The starting design is a nanobody that sits against a largely helical face of VapC, a bacterial ribonuclease. Its CDR2 makes most of the contact, with help from CDR3 and the framework. Every structure and every effect on binding here comes from computation, and none has been measured.

The target sequence is: MSEVVLDASALLAVFNGEPGSDRVIEALPEAVISAVNLAEVATKLQERGMPDDRIRANIEALELTVIPLEMGLAIDTGLLRAATRSAGLSLGDRACLALAGSLGATAVTTDRAWQDLDIGIAIELAR

The nanobody starts as: DVQLVESGGGLVQPGGSLRLSCAASESIFSSGYMAWYRQGPGEQRELVAVILSGGFTYYADSVKGRFTISRDNAKNMVYLLMSNLRPEDTAVYYCNRRNRPPWGQGTQVTVSS

The predicted pose of the binder on its target:
């Protein structure tokens, strides 16, 4: 079993029925997510009209391994800015990458801007 | 006391319908994530549909629009209503929590004229 770290776009693809959702569903048993990215997912589901209690129930049902943004990861997240500036990655995107780097895991995203990064972190594009 | 029992399979003609049922133990069902998988002869088990306790459903592209997953929380039951069945749907169908043991014996669906 190989560990993967999901960014917010990957998990949202499942809820939105977007391309790549089948790959993410397959990975769920081994999936890890930053608490930062989980907050983004919850926000986007609320913005799309899902009631708060259903958002909570659906997220909890996934039983994801959620990693808090502790001091080391927070600093690493900030320090990824220079190497990722040209790709326009958000703070949340960099939190996902920092976590993947710390775990030696593959970051799974639907954002094609990540494809060309050469940052020593394995990246998989969920299509 | 971990238990999954699938039923409702059978032989059906192309274009036909079947309703599969899954009785799950409370410990499996209470996790909030239930799914149907299927496995054809010599093939790997593949995901068919997912239902979460919050009401969200997901379907594999191959069955989207033809299959409907549902759950009855009072009875710890999960269902798969299959319509417009095709020969490619022939498989043993299993309900499960996240593609991991324990597995039931499954229920055979055969679509043939």
């Amino acid at each position: 079993m190989s560990e993967v770290v999901l960014d917010a776009s990957a998990l949202l693809a499942v809820f939105n029925g977007e391309p790549g959702s089948d790959r993410v569903i397959e990975a769920l048993p081994e999936a890890v997510i930053s608490a930062v990215n989980l907050a983004e997912v919850a926000t986007k589901l609320q913005e799309r009209g899902m009631p708060d209690d259903r958002i909570r129930a659906n997220i909890e049902a996934l039983e994801l391994t959620v990693i808090p943004l502790e001091m080391g990861l927070a600093i690493d997240t900030g320090l990824l800015r220079a190497a990722t500036r040209s790709a326009g990655l958000s703070l949340g995107d960099r939190a996902c990458l920092a976590l993947a780097g710390s775990l030696g895991a593959t970051a799974v995203t639907t954002d094609r801007a990540w494809q060309d990064l050469d940052i020593g972190i394995a990246i998989e594009l969920a299509r | 006391d971990v238990q999954l029992v699938e039923s409702g399979g059978g032989l059906v003609q192309p274009g036909g319908s079947l309703r599969l049922s899954c009785a799950a133990s409370e410990s499996i069902f209470s996790s909030g994530y239930m799914a149907w998988y299927r496995q054809g002869p010599g093939e790997q088990r593949e995901l068919v549909a997912v239902i979460l306790s919050g009401g969200f459903t997901y379907y594999a592209d191959s069955v989207k629009g033809r299959f409907t997953i549902s759950r009855d929380n009072a009875k710890n039951m999960v269902y798969l209503l299959m319509s417009n069945l095709r020969p490619e749907d022939t498989a043993v169908y299993y309900c499960n929590r996240r593609n991991r043991p324990p597995w039931g014996q499954g229920t055979q669906v055969t679509v043939s004229s």

Residues are numbered sequentially along each chain, not by an antibody scheme. In CDR2, the backbones of G54, G55 and F56 hydrogen bond to target N58, while the F56 ring rests on target V14 and F15. Binder L52 lies against target N58, A61 and L62. Binder Y58 covers target S21 and I25, and framework L47 also leans on I25. From CDR3, R97 forms a salt bridge with target E63, and R98 hydrogen bonds to the backbone of target A61 and L62.

We begin with two binder mutations together, S to T at position 53 and F to L at position 56. Computed binding goes down sharply. S53 only grazes target A57, N58 and A61, whereas F56 sits on hydrophobic V14 and F15. The variant has no reliable pose. Losing the ring is a plausible cause, but the two mutations cannot be separated.

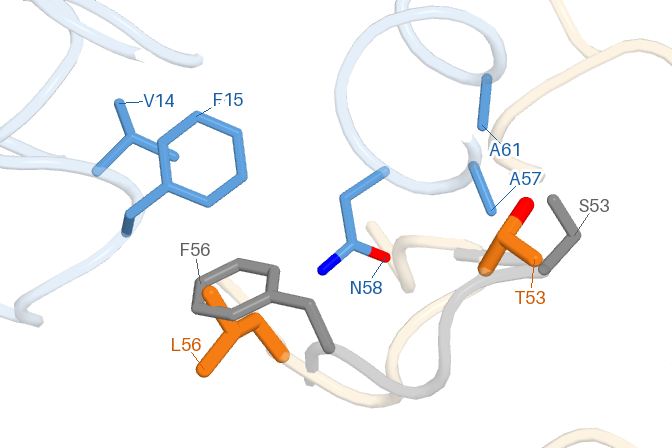
F to L at position 56 and S to T at position 53, with old side chains gray, new ones orange, and target V14, F15, A57, N58 and A61 blue. Dashes in these pictures mark polar contacts in a single prediction; a bond that most other predictions lack is treated as absent in the text.

Y to F at position 58 leaves predicted binding about the same. Without its hydroxyl, the ring still lies on target I25 and touches D22 in place of S21, which suggests that the hydroxyl contributes little. The starting sequence remains our working design, the one each new variant is built on and compared with.

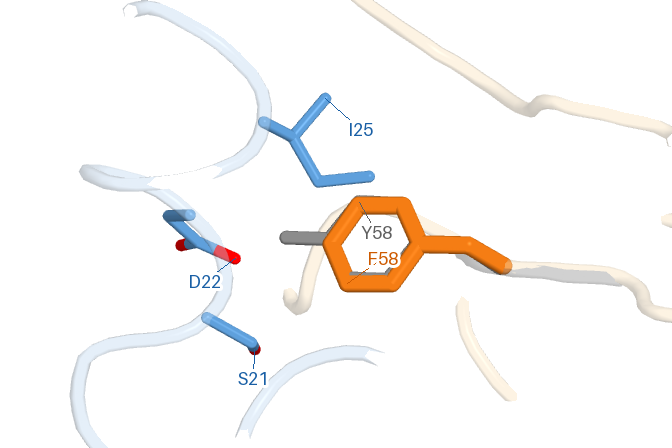
Y to F at position 58, beside target S21, D22 and I25.

S to G at position 53 is predicted to weaken binding. The serine makes only glancing contact with target A57, N58 and A61, so contacts hardly explain why the pose becomes uncertain. Perhaps another glycine beside G54 and G55 leaves the loop too flexible.

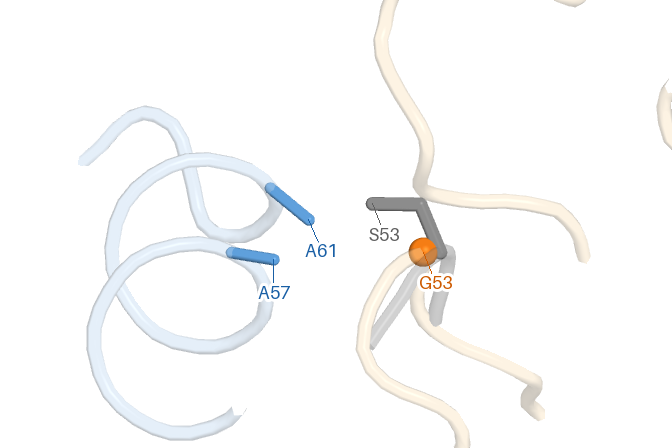
S to G at position 53, near target A57 and A61.

Y to M at position 58 is computed to be strongly unfavorable. Tyrosine lays a flat face over target S21 and I25, and with methionine the binder cannot be placed confidently. Since phenylalanine is tolerated, the site seems to prefer a ring to a flexible hydrophobic chain.

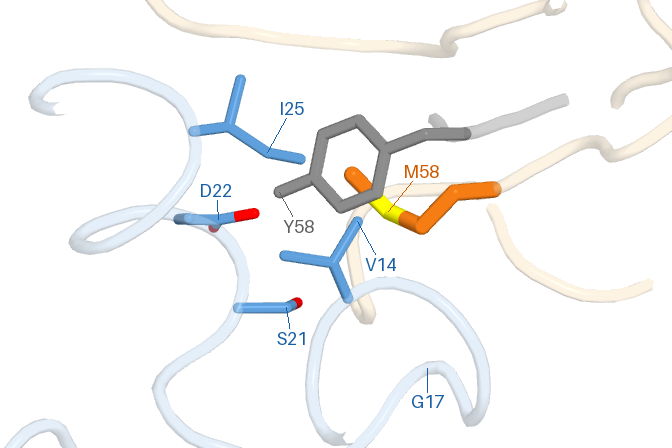
Y to M at position 58, with target V14, G17, S21, D22 and I25.

With F to R at position 56, computed binding falls steeply. Phenylalanine matches the nonpolar surface of target V14 and F15, which would offer little to compensate a partly buried charge. That mismatch may be why no dependable pose emerges.

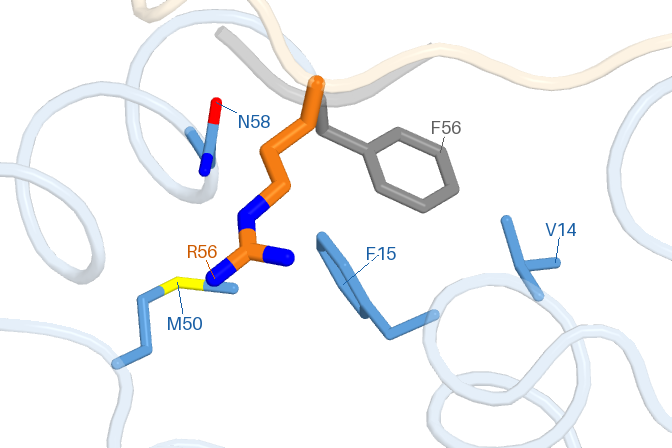
F to R at position 56, laid onto the earlier design's pose near target V14, F15, M50 and N58.

Over in CDR1, G to S at position 32 is computed to be unfavorable. The glycine just brushes target A61, and the variant's placement is uncertain. The contacts give no clear reason, though the loop may need glycine's small size or backbone freedom.

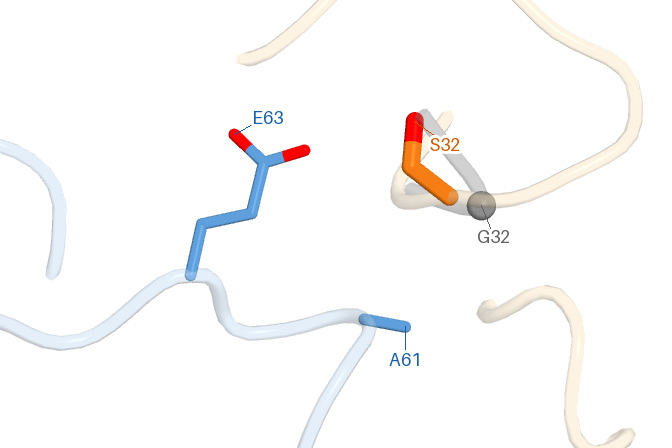
G to S at position 32, near target A61 and E63.

The next variant pairs L to Y at position 52 with R to K at position 98, and it is predicted to weaken binding greatly. In the working design, both residues rest on target L62, and R98 also hydrogen bonds to the target backbone. The variant has no trustworthy pose. Tyrosine's bulk or lysine's more limited hydrogen bonding could be responsible.

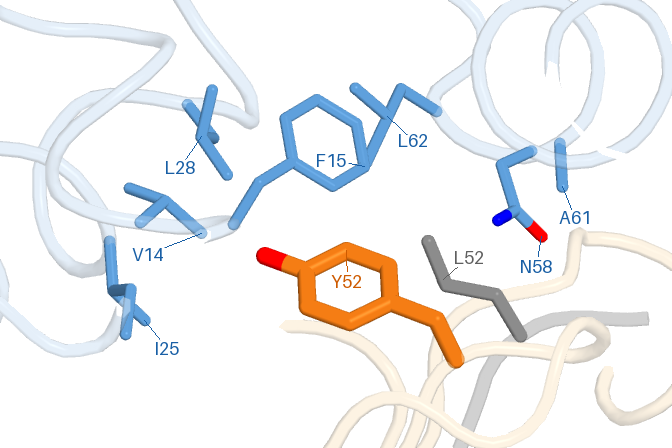
L to Y at position 52, among target residues including F15, N58, A61 and L62.

Taken alone, L to Y at position 52 sends computed binding far down. This mutation is therefore enough to unsettle the pose, and the lysine's own effect remains unknown. Leucine fits against target N58, A61 and L62, where a long, rigid ring probably lacks room.

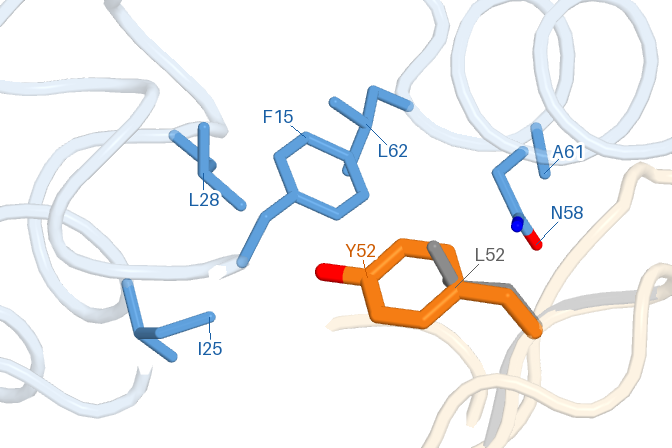
L to Y at position 52, overlaid on the earlier design's pose with target F15, I25, L28, N58, A61 and L62.

Now take S to K at position 30 with Y to W at position 58. The pair is predicted to strengthen binding, and both mutations enter the working design. Binder position 30 has no stable target contact before or after. W58 keeps a ring on target I25, lies against D22 and hydrogen bonds to S21, as an indole with its broad face and NH group is equipped to do. Meanwhile, binder R97 loses its salt bridge to target E63. The contacts point to tryptophan as the likelier contributor, but no variant isolates it.

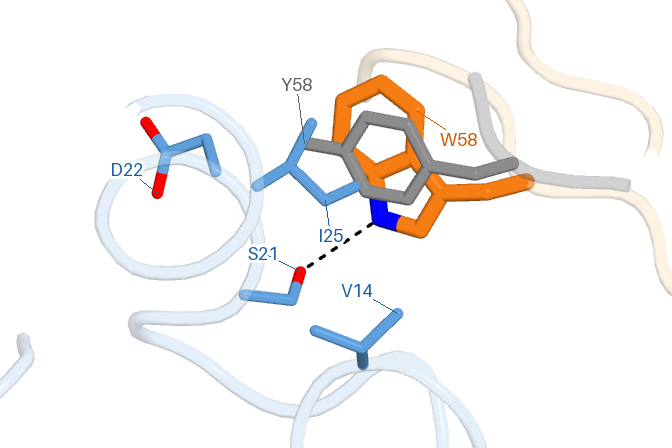
Y to W at position 58, with target V14, S21, D22 and I25.

In CDR3, N to G at position 99 is computed to be about neutral. Neither residue holds a contact with the target. Elsewhere, binder Y33 meets target L62, binder V50 meets target I25, and the R97 salt bridge returns. These added contacts bring no clear gain, and the working design keeps N99.

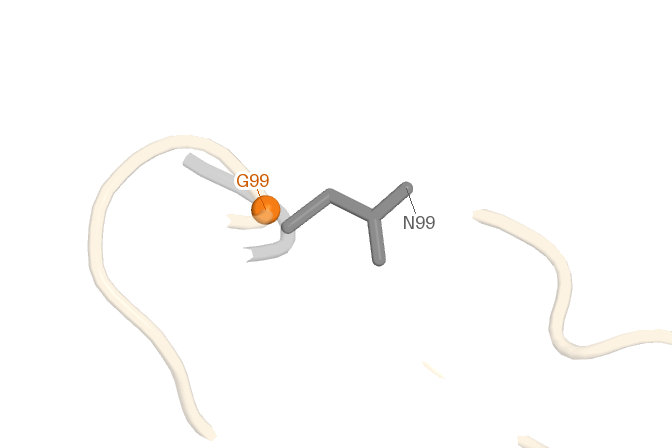
N to G at position 99, with no target residue close enough to draw.

L to F at position 52 is predicted to weaken binding severely. Leucine's fit against target N58, A61 and L62 gives way to an uncertain pose. Phenylalanine and tyrosine fare alike here, so the trouble is probably the ring's size and shape more than the hydroxyl.

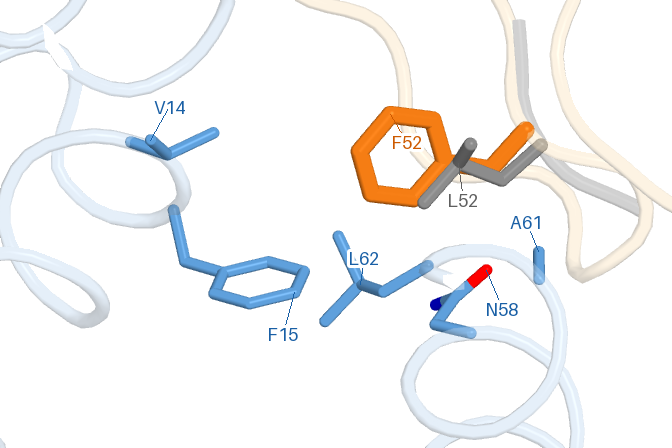
L to F at position 52, among target V14, F15, N58, A61 and L62.

With W to I at position 58, computed binding drops a long way. Isoleucine's side chain cannot hydrogen bond to target S21 and offers less surface to D22 and I25, and the variant finds no convincing pose. As with methionine, hydrophobicity without a ring appears insufficient.

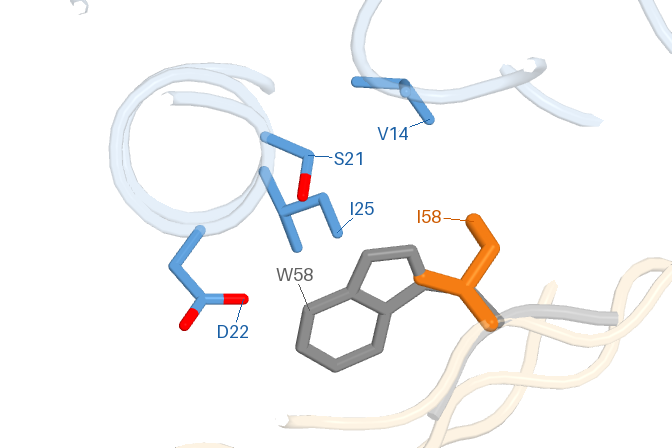
W to I at position 58, beside target V14, S21, D22 and I25.

Combining G to V at position 54 with R to M at position 98 is computed to be highly unfavorable. In the working design, the G54 backbone hydrogen bonds to target N58, and R98 now bonds to the backbone of target L28 and L62. Valine may strain the turn, and methionine's side chain cannot donate those bonds. With both changed and the pose unresolved, we cannot apportion the loss.

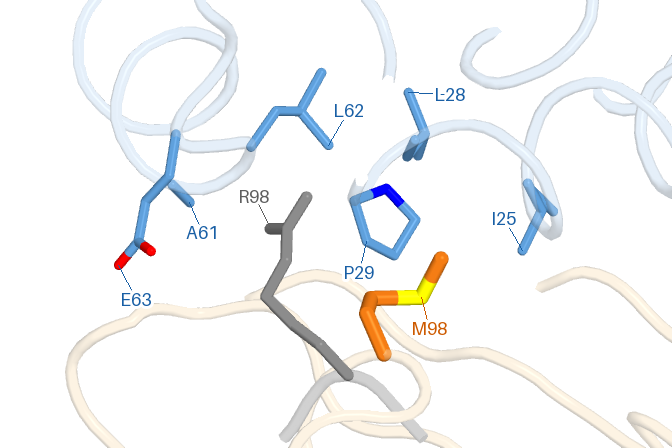
R to M at position 98, with target I25, L28, P29, A61, L62 and E63.

S to R at position 31, together with G to I at position 55, lowers computed binding markedly. Binder S31 only skims target A61 and E63, while the G55 backbone hydrogen bonds to target N58. The variant cannot be placed reliably. A branched residue could distort the CDR2 turn, although the arginine may also contribute.

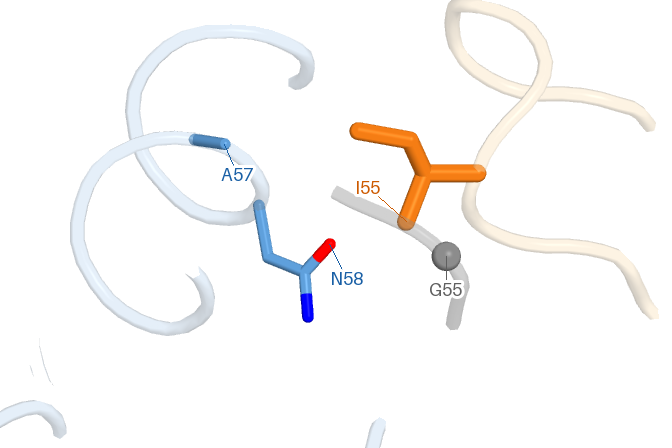
G to I at position 55, next to target A57 and N58.

G to P at position 54 is predicted to weaken binding by a wide margin. Glycine's backbone bonds to target N58, whereas proline has no amide hydrogen and restricts the backbone's angles. Either difference could disrupt the turn and explain the lack of a settled pose.

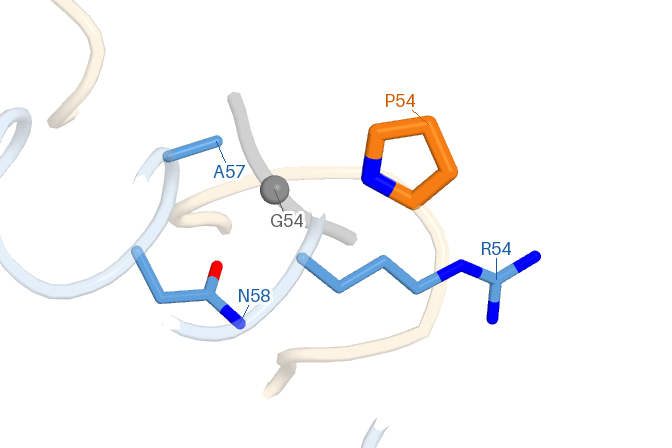
G to P at position 54, placed on the earlier design's pose by target R54, A57 and N58.

With Y to M at position 33, computed binding goes up, and the mutation joins the working design. Tyrosine only brushes target I25, L28 and A61, while methionine settles onto L28. Binder V50 also gains contact with target I25, binder R98 reaches target P29, and R97 recovers its salt bridge to target E63. A slimmer, flexible side chain may let the surfaces fit more closely.

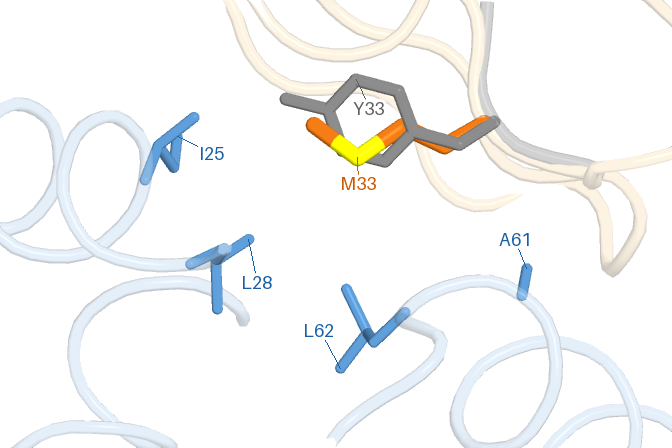
Y to M at position 33, with target I25, L28, A61 and L62.

G to N at position 54 plus F to V at position 56 is computed to be very unfavorable. Both original residues bond to target N58 through their backbones, and valine is probably too short to cover target V14 and F15 as the ring does. No clear pose results, and either mutation could be the cause.

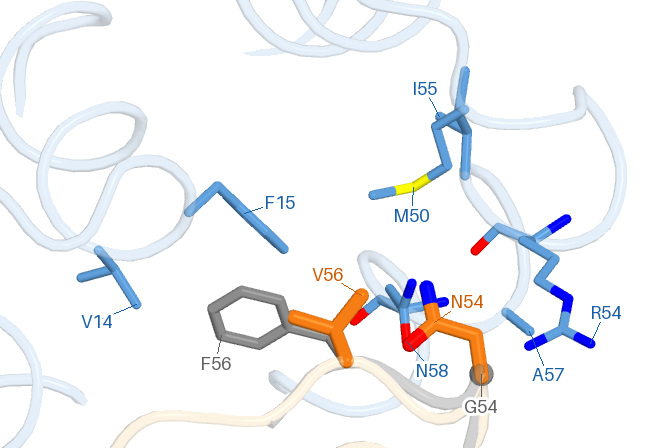
F to V at position 56 and G to N at position 54, laid onto the earlier design's pose near target residues including V14, F15, R54 and N58.

N to G at position 99, this time with M33 in place, is predicted to strengthen binding and is kept. The position still makes no lasting target contact, but neighboring binder R100 gains a hydrogen bond to the backbone of target E26. Glycine may free the loop to bring that arginine into reach. The same mutation is neutral alongside Y33, so its value appears to depend on context.

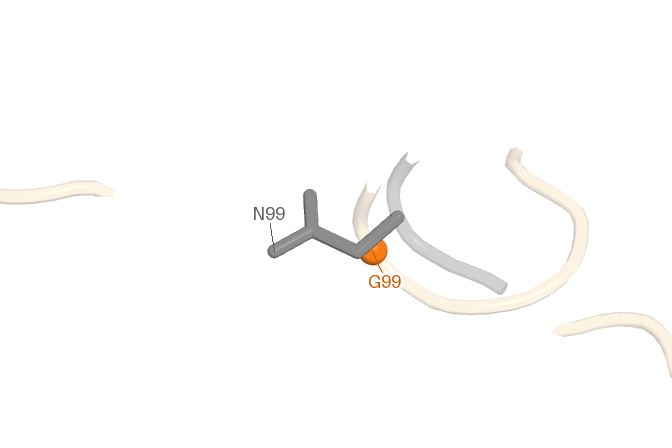
N to G at position 99, with no target residue near enough to be shown.

That variant is the best design overall, and its predicted binding is far stronger than that of the start. It carries S to K at position 30, Y to M at position 33, Y to W at position 58 and N to G at position 99.

Its sequence is: DVQLVESGGGLVQPGGSLRLSCAASESIFKSGMMAWYRQGPGEQRELVAVILSGGFTWYADSVKGRFTISRDNAKNMVYLLMSNLRPEDTAVYYCNRRGRPPWGQGTQVTVSS

Its interface is modelled with confidence. CDR2 keeps its hold around target N58, and binder G54 also hydrogen bonds to target R54. In CDR3, R97 and R98 form salt bridges with target E63, and R100 forms one with target E30. Binder R98 and R100 both lie against target P29 and bond to the target backbone at L28 and E26, respectively.

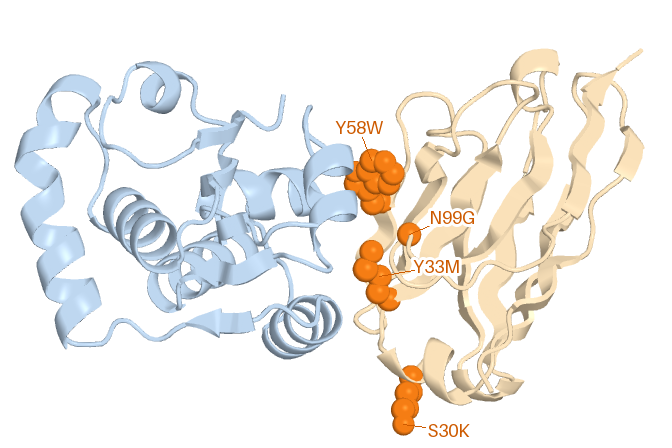
The whole final complex, with the target pale blue, the binder pale orange and the side chains that differ from the start as orange spheres.

So what does this target want from a binder? The predictions favor a CDR2 with leucine at position 52, serine at 53, and glycines at 54 and 55 presenting backbone to target N58. They favor phenylalanine at 56 over target V14 and F15, and an aromatic ring at 58 over target I25, with tryptophan in the best design. Around that core, they favor methionine at 33 against target L28, nonpolar L47 and V50 against target I25, and CDR3 arginines facing the target's glutamates and exposed backbone, helped by glycine at 99 once M33 is present.

The predictions argue against rings at binder position 52, arginine at 56, nonaromatic replacements at 58, proline at 54, glycine at 53 and serine at 32. Smaller aliphatic residues at 56, other replacements for G54 or G55, and the loss of R98 also look risky, though those appear only in paired mutations.